A lone tryptophan, carried on a loop near the end of the target chain, is the most distinctive residue of this site. What should a binder place against it, and against its surroundings? The target is 3-isopropylmalate dehydratase from Betaproteobacteria, an enzyme of leucine biosynthesis; the sequence may be one domain of it. The binder is a 65-residue miniprotein. All structures and outcomes here are computed, not measured.

Target: MEVYQVSSTNLIQLSGKAFVLGDHINTDLHCSSKYLPGKDALYVSKIAFEQASPGFANRVHELGGGILVAGENFGINSSREQATHILLLMNIRVILAKSFGRQFFRNAINNGIAVLECDTSQILEGEDLAIDFYAGTVVSSSGLRLQAKPLPPEIMKIVELGGLIPFLQKHPDWSFPA

Starting binder: EVEYRVFDIPASELDELLDYYGDLELDSTNTDDIYIFRSADDPDLFIVVEPDEETGRARVLILRY

This is the structural model for those sequences.
């Protein structure tokens, strides 16, 4: 996981290694204890996404985090907030995908995970990505330059502060300044 | 786009307010007595509640994004 820098007026800029998954990743199945009775989030974080990409969790843990890259419908049919807690235990704070399940998208933002929609089809496993969340640009070590629609500034501030509750605690009038 | 409205109500009116938004689920809370509710039928909608036992009132945020 790369350390990002935050200024008083700027959005998060982050770099990290890409860990690639495919389409239609169900996070209730691959990143929760829904089908593993008696297992906690820490246990699941060590085996997350194994059936989608063998060795995924190990590779992420060996590097101390990274950027999850997926295809269509990441988090489809997924309601469990636990998936975001497990991703945070893996030091995954950024997800790029072609699209997201609507509920997962908001679960991520509310828990301080940045989510960006872009054409991820040519991002390679293990390459370095640099993301400018203000501009919505993604640049890869293989030479890709992708343009995503940036998150609205109000939403980006929620992510920067670690989620909705931390954001509201830092803004005691509960306003959403741009 | 973020749409939001913040207001206060008597805490005794919280159940009626939440019922207007249908079947809400408690999504998250923390040790600071801030509660986030969400609707399975409208995944864009969050209702945040902070009760204040000393005043008998609660602060409410209606949030869509």
């Amino acid at each position: 996981m790369e350390v990002y820098q935050v200024s008083s007026t700027n959005l998060i800029q982050l770099s990290g290694k890409a860990f690639v998954l495919g389409d239609h990743i169900n996070t209730d199945l691959h990143c929760s204890s829904k089908y593993l009775p008696g297992k906690d989030a820490l246990y699941v974080s060590k085996i997350a996404f194994e059936q989608a990409s063998p060795g995924f969790a190990n590779r992420v843990h060996e590097l101390g985090g990274g950027i999850l890259v997926a295809g269509e419908n990441f988090g489809i049919n997924s309601s469990r907030e636990q998936a975001t807690h497990i991703l945070l235990l893996m030091n995954i704070r950024v997800i790029l995908a072609k699209s997201f399940g609507r509920q997962f998208f908001r679960n991520a933002i509310n828990n301080g995970i940045a989510v960006l929609e872009c054409d991820t089809s040519q991002i390679l496993e293990g390459e370095d990505l640099a993301i400018d969340f203000y501009a919505g640009t993604v640049v890869s070590s293989s030479g890709l330059r992708l343009q995503a629609k940036p998150l609205p500034p109000e939403i980006m501030k929620i992510v920067e502060l670690g989620g909705l509750i931390p954001f509201l605690q830092k803004h005691p009038d509960w306003s959403f300044p741009a | 786009e973020v749409e939001y409205r913040v207001f206060d109500i008597p805490a005794s009116e919280l159940d009626e307010l939440l019922d207007y938004y249908g079947d809400l689920e408690l999504d998250s809370t923390n040790t600071d007595d801030i509660y986030i509710f969400r609707s399975a039928d409208d995944p864009d909608l969050f209702i945040v509640v902070e009760p204040d036992e000393e005043t008998g009132r609660a602060r409410v945020l209606i949030l869509r994004y």

The tryptophan is Trp174. Near it lie the target's nonpolar Leu164, Ile165, Leu168 and Phe176; farther along, the surface turns charged, with Glu81, Arg102 and Arg106. In the starting binder, Val6, Ile34, Val48, Glu50, Arg59 and Leu61 all touch Trp174. Each variant below carries three edits to the binder, so its outcome belongs to the group. The template is the best design so far.

## Trial 1: strands 3 and 5

What if two strand 3 residues and one on strand 5 change together, as I36V/R38Y/L63Q?

Result: the variant is predicted to bind worse, and the template stays. Ile36 touches the target's Leu164 and Ile165; Val36 keeps only Leu164. Arg38 leaves Gln103 and Asn107, and Tyr38 meets Arg106 and Asn110 instead. Leu63 rests on Leu164 and Phe176, but Gln63 keeps only Phe176. A likely reason is that smaller or more polar side chains suit the nonpolar patch less well.

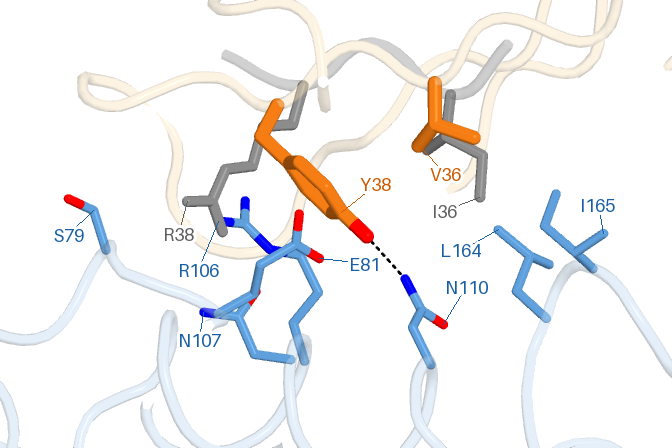
I36V and R38Y near target residues Leu164, Ile165, Arg106 and Asn110, with the old side chains gray, the new ones orange and the target's residues blue. Throughout, dashed lines are the polar contacts of just the one model drawn; only those that persist from model to model count as bonds in the text.

## Trial 2: a loop and two strands

Can the loop before strand 3 carry an acid, with strands 4 and 5 altered too, in I34E/F46Y/R59L?

Result: the edits are predicted to be severely damaging, and the template stays. The model gives no reliable placement for this variant, so its new contacts cannot be read. In the template, Ile34 lies on the target's Ile165 and Trp174, Phe46 on Arg106 and Asn110, and Arg59 on Trp174, with a hydrogen bond to the backbone of Pro172. Perhaps a charged Glu34 fits poorly beside nonpolar Ile165.

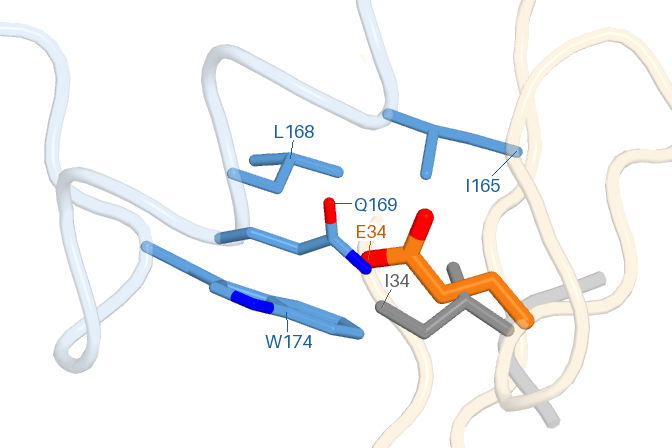
I34E, laid onto the earlier design's pose, near target residues Ile165, Leu168, Gln169 and Trp174.

## Trial 3: the loop near Glu81

What does D27S/S28D/N30R do, all within one binder loop?

Result: computed binding goes up by a large margin, and all three edits enter the template. Asp27 sits close to the target's Glu81, a like charge; Ser27 hydrogen-bonds to it. Asp28 gains a backbone hydrogen bond to Glu81, though its own negative charge is also close. Neighboring Thr29 now bonds to Glu81 and Asn111, while Arg30 touches Ile165 less than Asn30 did. The new hydrogen bonds probably outweigh the repulsion that remains.

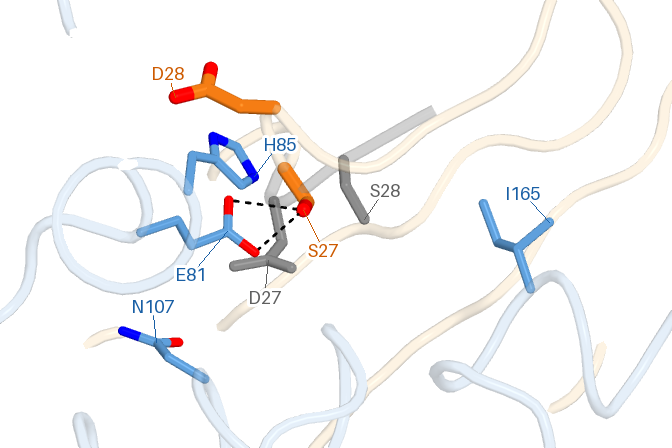
D27S and S28D near target residues Glu81, His85, Asn107 and Ile165.

## Trial 4: larger side chains on three strands

Does more bulk help, with V6F on strand 1, I36L on strand 3 and L63F on strand 5?

Result: the variant is far inferior by the score, and the template stays. Phe6 still lies on the target's Trp174, as Val6 does, and Phe63 adds Ile158 to Leu164 and Phe176. Leu36, however, makes only light contact where Ile36 packs firmly. Val2 leaves Phe176, and Tyr4 loses its hydrogen bond to that residue's backbone. The added bulk may push the first strand out of place.

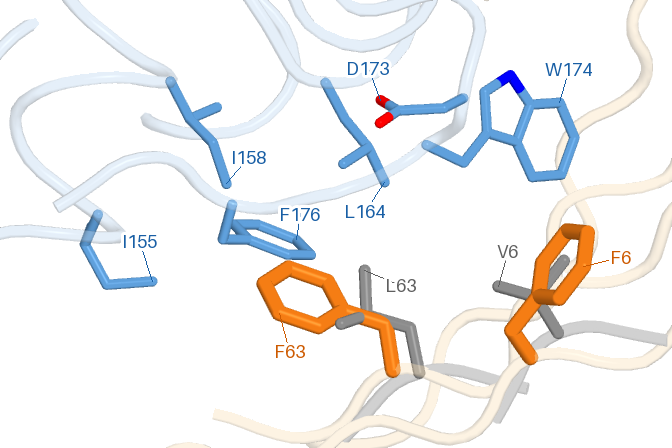
V6F and L63F near target residues Ile158, Leu164, Trp174 and Phe176.

## Trial 5: three leucines

What if leucine replaces two residues in and beside strand 3 and the last residue of the chain, as R38L/A40L/Y65L?

Result: the edits are predicted to be advantageous, and all three are carried forward. The contacts explain this only in part. Arg38 gives up a salt bridge with the target's Glu81 and hydrogen bonds to Asn107 and the backbone of Ser79; Leu38 packs against Arg106. Ala40 loses a faint touch on Gln103. Tyr65 gives up hydrogen bonds to Arg106 and Asn110, but Leu65 keeps Arg106, Ile109 and Ile155 and adds Phe105. Leucine plausibly suits this largely nonpolar pocket.

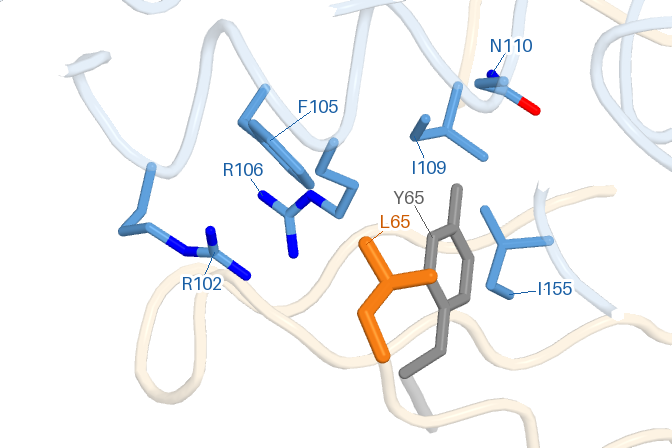
Y65L near target residues Phe105, Arg106, Ile109, Asn110 and Ile155.

## Trial 6: helix 1 and strand 4

Do D19A on the helix and L45I/F46I on strand 4 matter?

Result: the edits are predicted to be tolerated, with computed binding about level, so the template stays. Residue 19 touches nothing on the target before or after. Ile45 keeps the backbone hydrogen bond to the target's Arg106. Ile46 holds Arg106 but loses Asn110 and Leu164, which Phe46 reaches. Small gains by Val2 and Val48 may offset such losses.

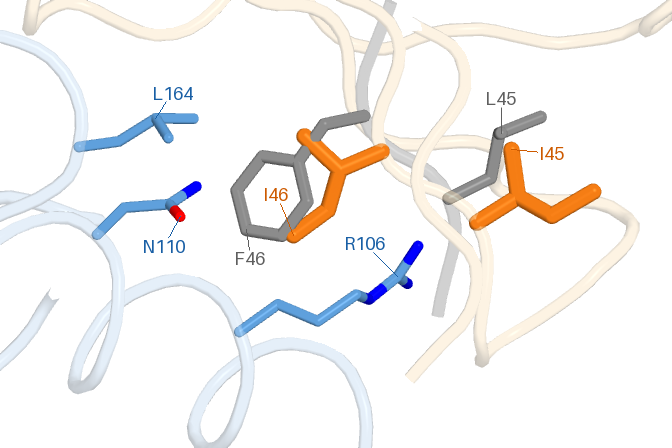
L45I and F46I near target residues Arg106, Asn110 and Leu164.

## Trial 7: two tryptophans and a valine

Is a large aromatic ring welcome in the loops, as I34W/P43W, when strand 5 also takes R59V?

Result: computed binding goes down steeply, and the template stays. Trp34 touches more of the target than Ile34, adding Leu168 and Gln169 to Ile165 and Trp174. Trp43 gains Gln103 but loses Pro43's backbone hydrogen bond to Arg106. Val59 stays on Trp174 without Arg59's hydrogen bond to the backbone of Pro172, a bond that valine's nonpolar side chain cannot make. More contact, then, does not ensure a better prediction.

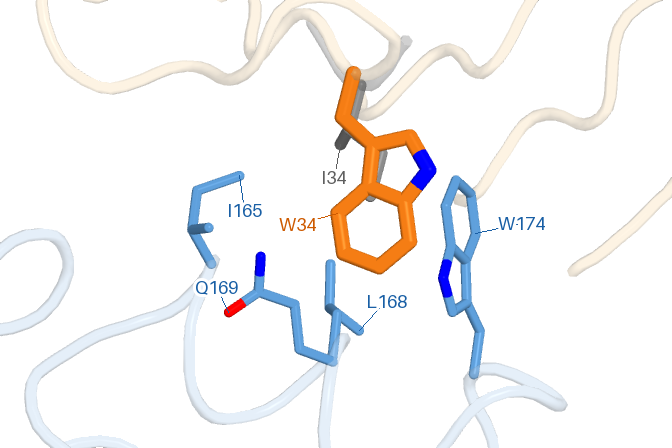
I34W near target residues Ile165, Leu168, Gln169 and Trp174.

## Trial 8: strands 3 and 4

Could a tryptophan on strand 4 pair with the target's own, in S39M/V49Q/E50W?

Result: the variant is predicted to bind much worse, and the template stays. Trp50 does lie on the target's Trp174, but so does Glu50. Met39 keeps Ser39's backbone hydrogen bond to Arg106, while Gln49 loses Val49's light touch on Trp174. Nearby, Asp42 and Leu45 lose their backbone hydrogen bonds to Arg106. The larger side chains may disturb that edge of the binder.

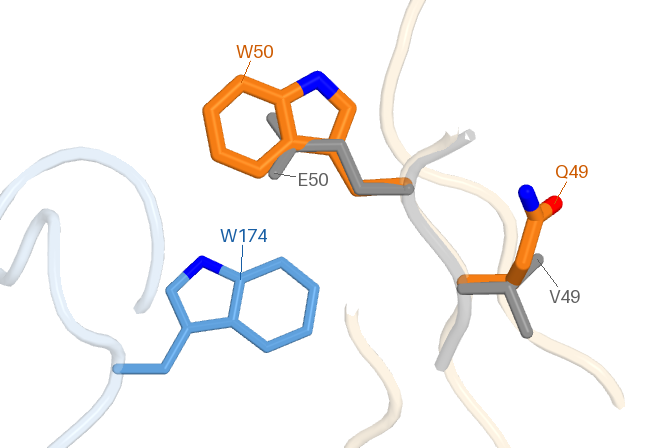
V49Q and E50W near target residue Trp174.

## Trial 9: a loop acid and strand 5

What follows when a loop acid is neutralized and strand 5 turns more nonpolar, in D44Q/R59F/V60I?

Result: these edits are predicted to be highly damaging, and the template stays. Asp44 forms a salt bridge with the target's Arg102; Gln44 only packs against it, since a neutral side chain cannot supply the opposite charge. Phe59 covers Asp173 and Trp174 but loses Arg59's hydrogen bond to the backbone of Pro172. Ile60 brushes Trp174 just as Val60 does.

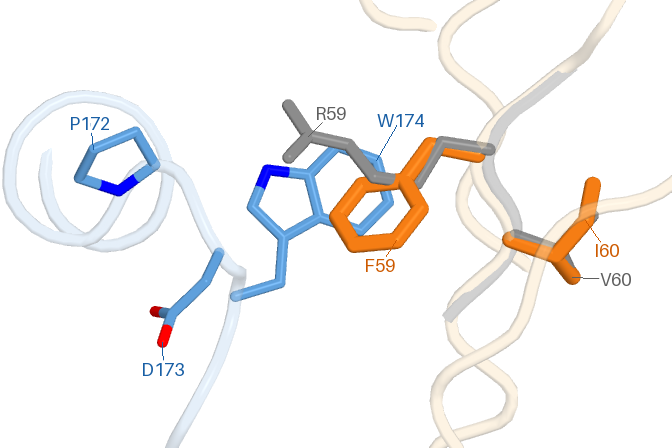
R59F and V60I near target residues Pro172, Asp173 and Trp174.

## Trial 10: two loops and strand 4

Will a longer acid do at position 28, with D23F in another loop and L45I on strand 4?

Result: the variant is inferior by the score, and the template stays. Glu28 repeats the contacts of Asp28: a backbone hydrogen bond to the target's Glu81, with like charges close. Phe23, like Asp23, touches nothing. Ile45 loses the backbone hydrogen bond to Arg106 that it kept in Trial 6, and Asp42 loses one too. Fewer hydrogen bonds to Arg106 may account for part of the drop.

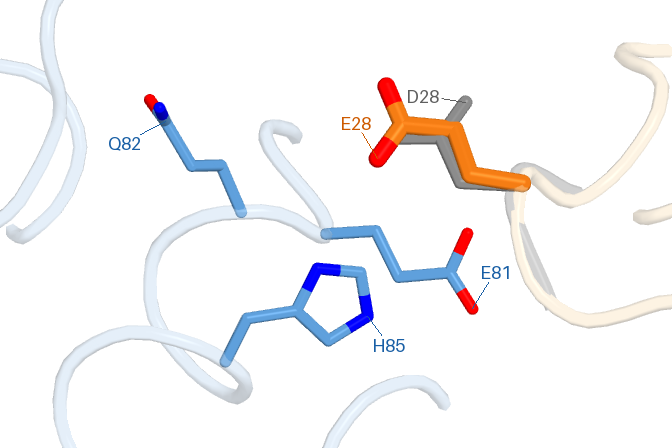
D28E near target residues Glu81, Gln82 and His85.

## Trial 11: reshaping three leucines

Are the leucines replaceable by other nonpolar residues, as L38I on strand 3, L61A on strand 5 and L65W at the chain's end?

Result: computed binding falls heavily, and the template stays. Ile38 loses Leu38's packing on the target's Arg106. Ala61 keeps Trp174 but not Leu168, probably because its side chain is too short. Trp65 reaches Ile158, Leu164 and Phe176 and regains a backbone hydrogen bond to Arg106, yet leaves Phe105 and Ile109.

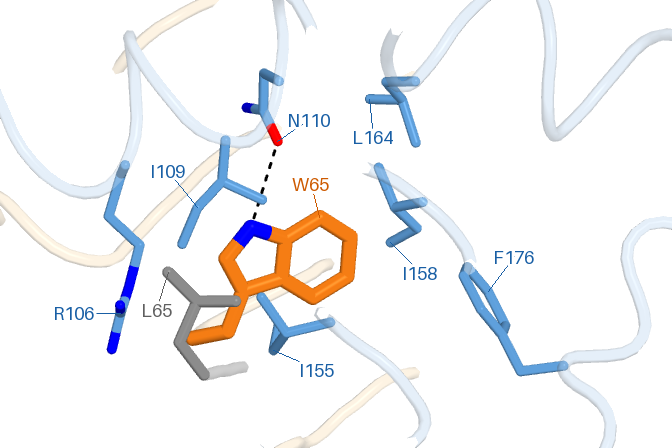
L65W near target residues Arg106, Ile109, Ile155, Ile158, Leu164 and Phe176.

## Trial 12: around the tryptophan

What if three residues near Trp174 change modestly, with Y4F on strand 1, I34L in the loop and V48A on strand 4?

Result: the variant is predicted to bind better, and its three edits join the template. Tyr4 gives up a hydrogen bond to the backbone of the target's Trp174, but Phe4 packs on that residue as well as on Phe167 and Phe176. Leu34 keeps Ile165 and Trp174 and adds Leu168. Ala48 still touches Trp174. A purely nonpolar ring probably suits this aromatic cluster.

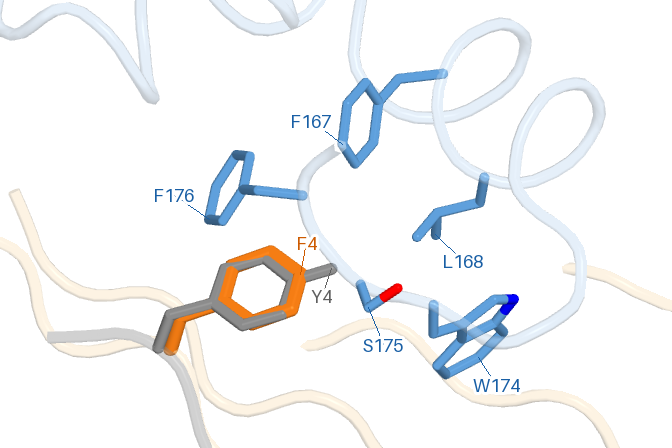
Y4F near target residues Phe167, Trp174, Ser175 and Phe176.

## Trial 13: changes of charge

How does D28Q/L38K/R59K fare, with edits in a loop and on strands 3 and 5?

Result: the edits are predicted to be strongly damaging, and the template stays. Gln28 trades the backbone hydrogen bond to the target's Glu81 for one to Asn111 and packing on Ile165. Lys59 keeps both of Arg59's contacts, with Trp174 and the backbone of Pro172. Lys38 stays against Arg106, as Leu38 does, but now sets one positive charge beside another, a likely cost.

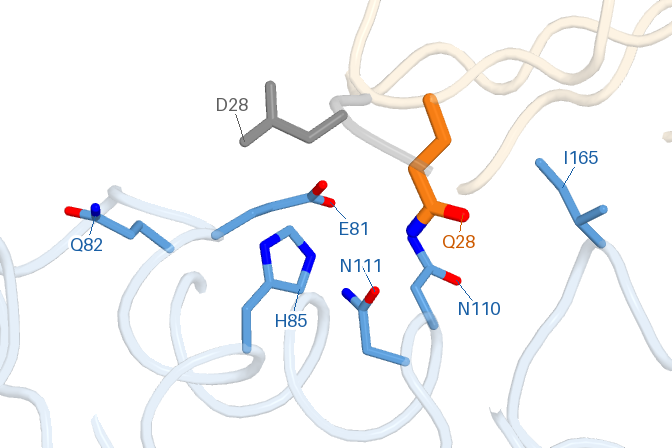
D28Q near target residues Glu81, Asn110, Asn111 and Ile165.

## Trial 14: strand 1, a loop and strand 5

Does position 4 need its ring, when F4V comes with R30M and R59I?

Result: computed binding goes down, and the template stays. Val4 holds the target's Phe176 but loses Phe167 and Trp174, as might be expected of a smaller side chain with no ring. Met30 brushes Ile165 much as Arg30 does. Ile59 keeps Trp174 and loses the hydrogen bond to the backbone of Pro172.

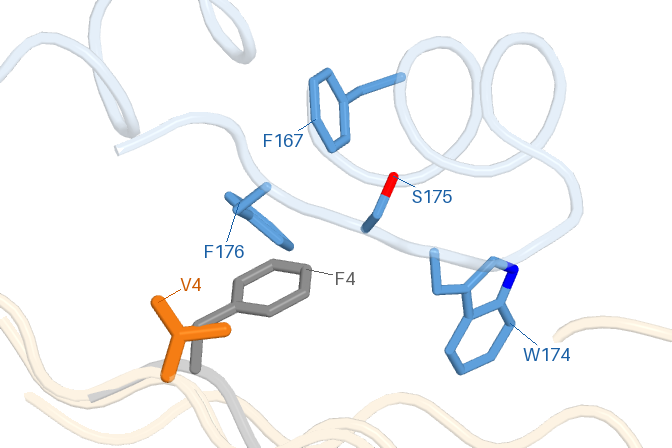
F4V near target residues Phe167, Trp174, Ser175 and Phe176.

## Trial 15: polar edits around the tryptophan

Can the surroundings of Trp174 accept L34D in the loop, E50D on strand 4 and L61H on strand 5?

Result: the variant is predicted to bind far worse, and the template stays. Asp34 keeps the target's Ile165 but loses Leu168 and Trp174. Asp50 no longer reaches Trp174, which Glu50 touches. His61 gains a hydrogen bond to Trp174 and contact with Pro172, yet leaves Leu164. Charge placed in a nonpolar patch is a plausible cause.

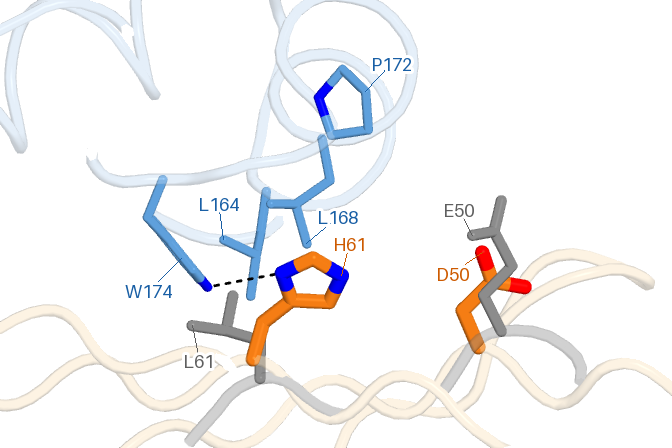
E50D and L61H near target residues Leu164, Leu168, Pro172 and Trp174.

## The final design

The best design is the template from Trial 12, with Y4F, D27S, S28D, N30R, I34L, R38L, A40L, V48A and Y65L. It is predicted to bind far better than the starting binder.

Final binder: EVEFRVFDIPASELDELLDYYGDLELSDTRTDDLYIFLSLDDPDLFIAVEPDEETGRARVLILRL

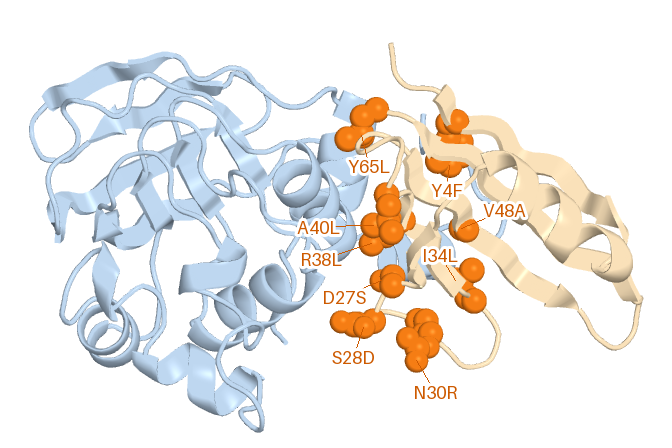
The whole final complex, with the target pale blue, the binder pale orange and the side chains that differ from the start shown as orange spheres.

## What this target wants from a binder

Around the target's Trp174, the predictions favor nonpolar side chains of the right shape: phenylalanine at binder position 4, and leucine at 34 and 61. Acids at 34 appear only in variants that fall far behind, and so does tryptophan there, despite its wider contact. Isoleucine at 36 and leucine at 63 also outlast every group that replaces them.

Not everything near Trp174 should be nonpolar. Arg59 adds a hydrogen bond to the backbone of Pro172, and each group that replaces it loses, even the one with lysine, which keeps the same contacts. Glu50 likewise outlasts both tryptophan and aspartate.

Toward the charged side, Asp44 pairs with the target's Arg102. Ser27 and Asp28 are favored near Glu81, although Asp28 keeps a like charge close by. Leucine is favored at 38, against Arg106, and at 65, in the pocket of Phe105, Ile109 and Ile155. Position 46 is more forgiving: isoleucine there comes in a group that breaks even.

The pattern to avoid is charge against the nonpolar patch, lost hydrogen bonds at its rim, and bulk added only for contact. Because edits always arrive in threes, these remain leanings for each position, not isolated effects.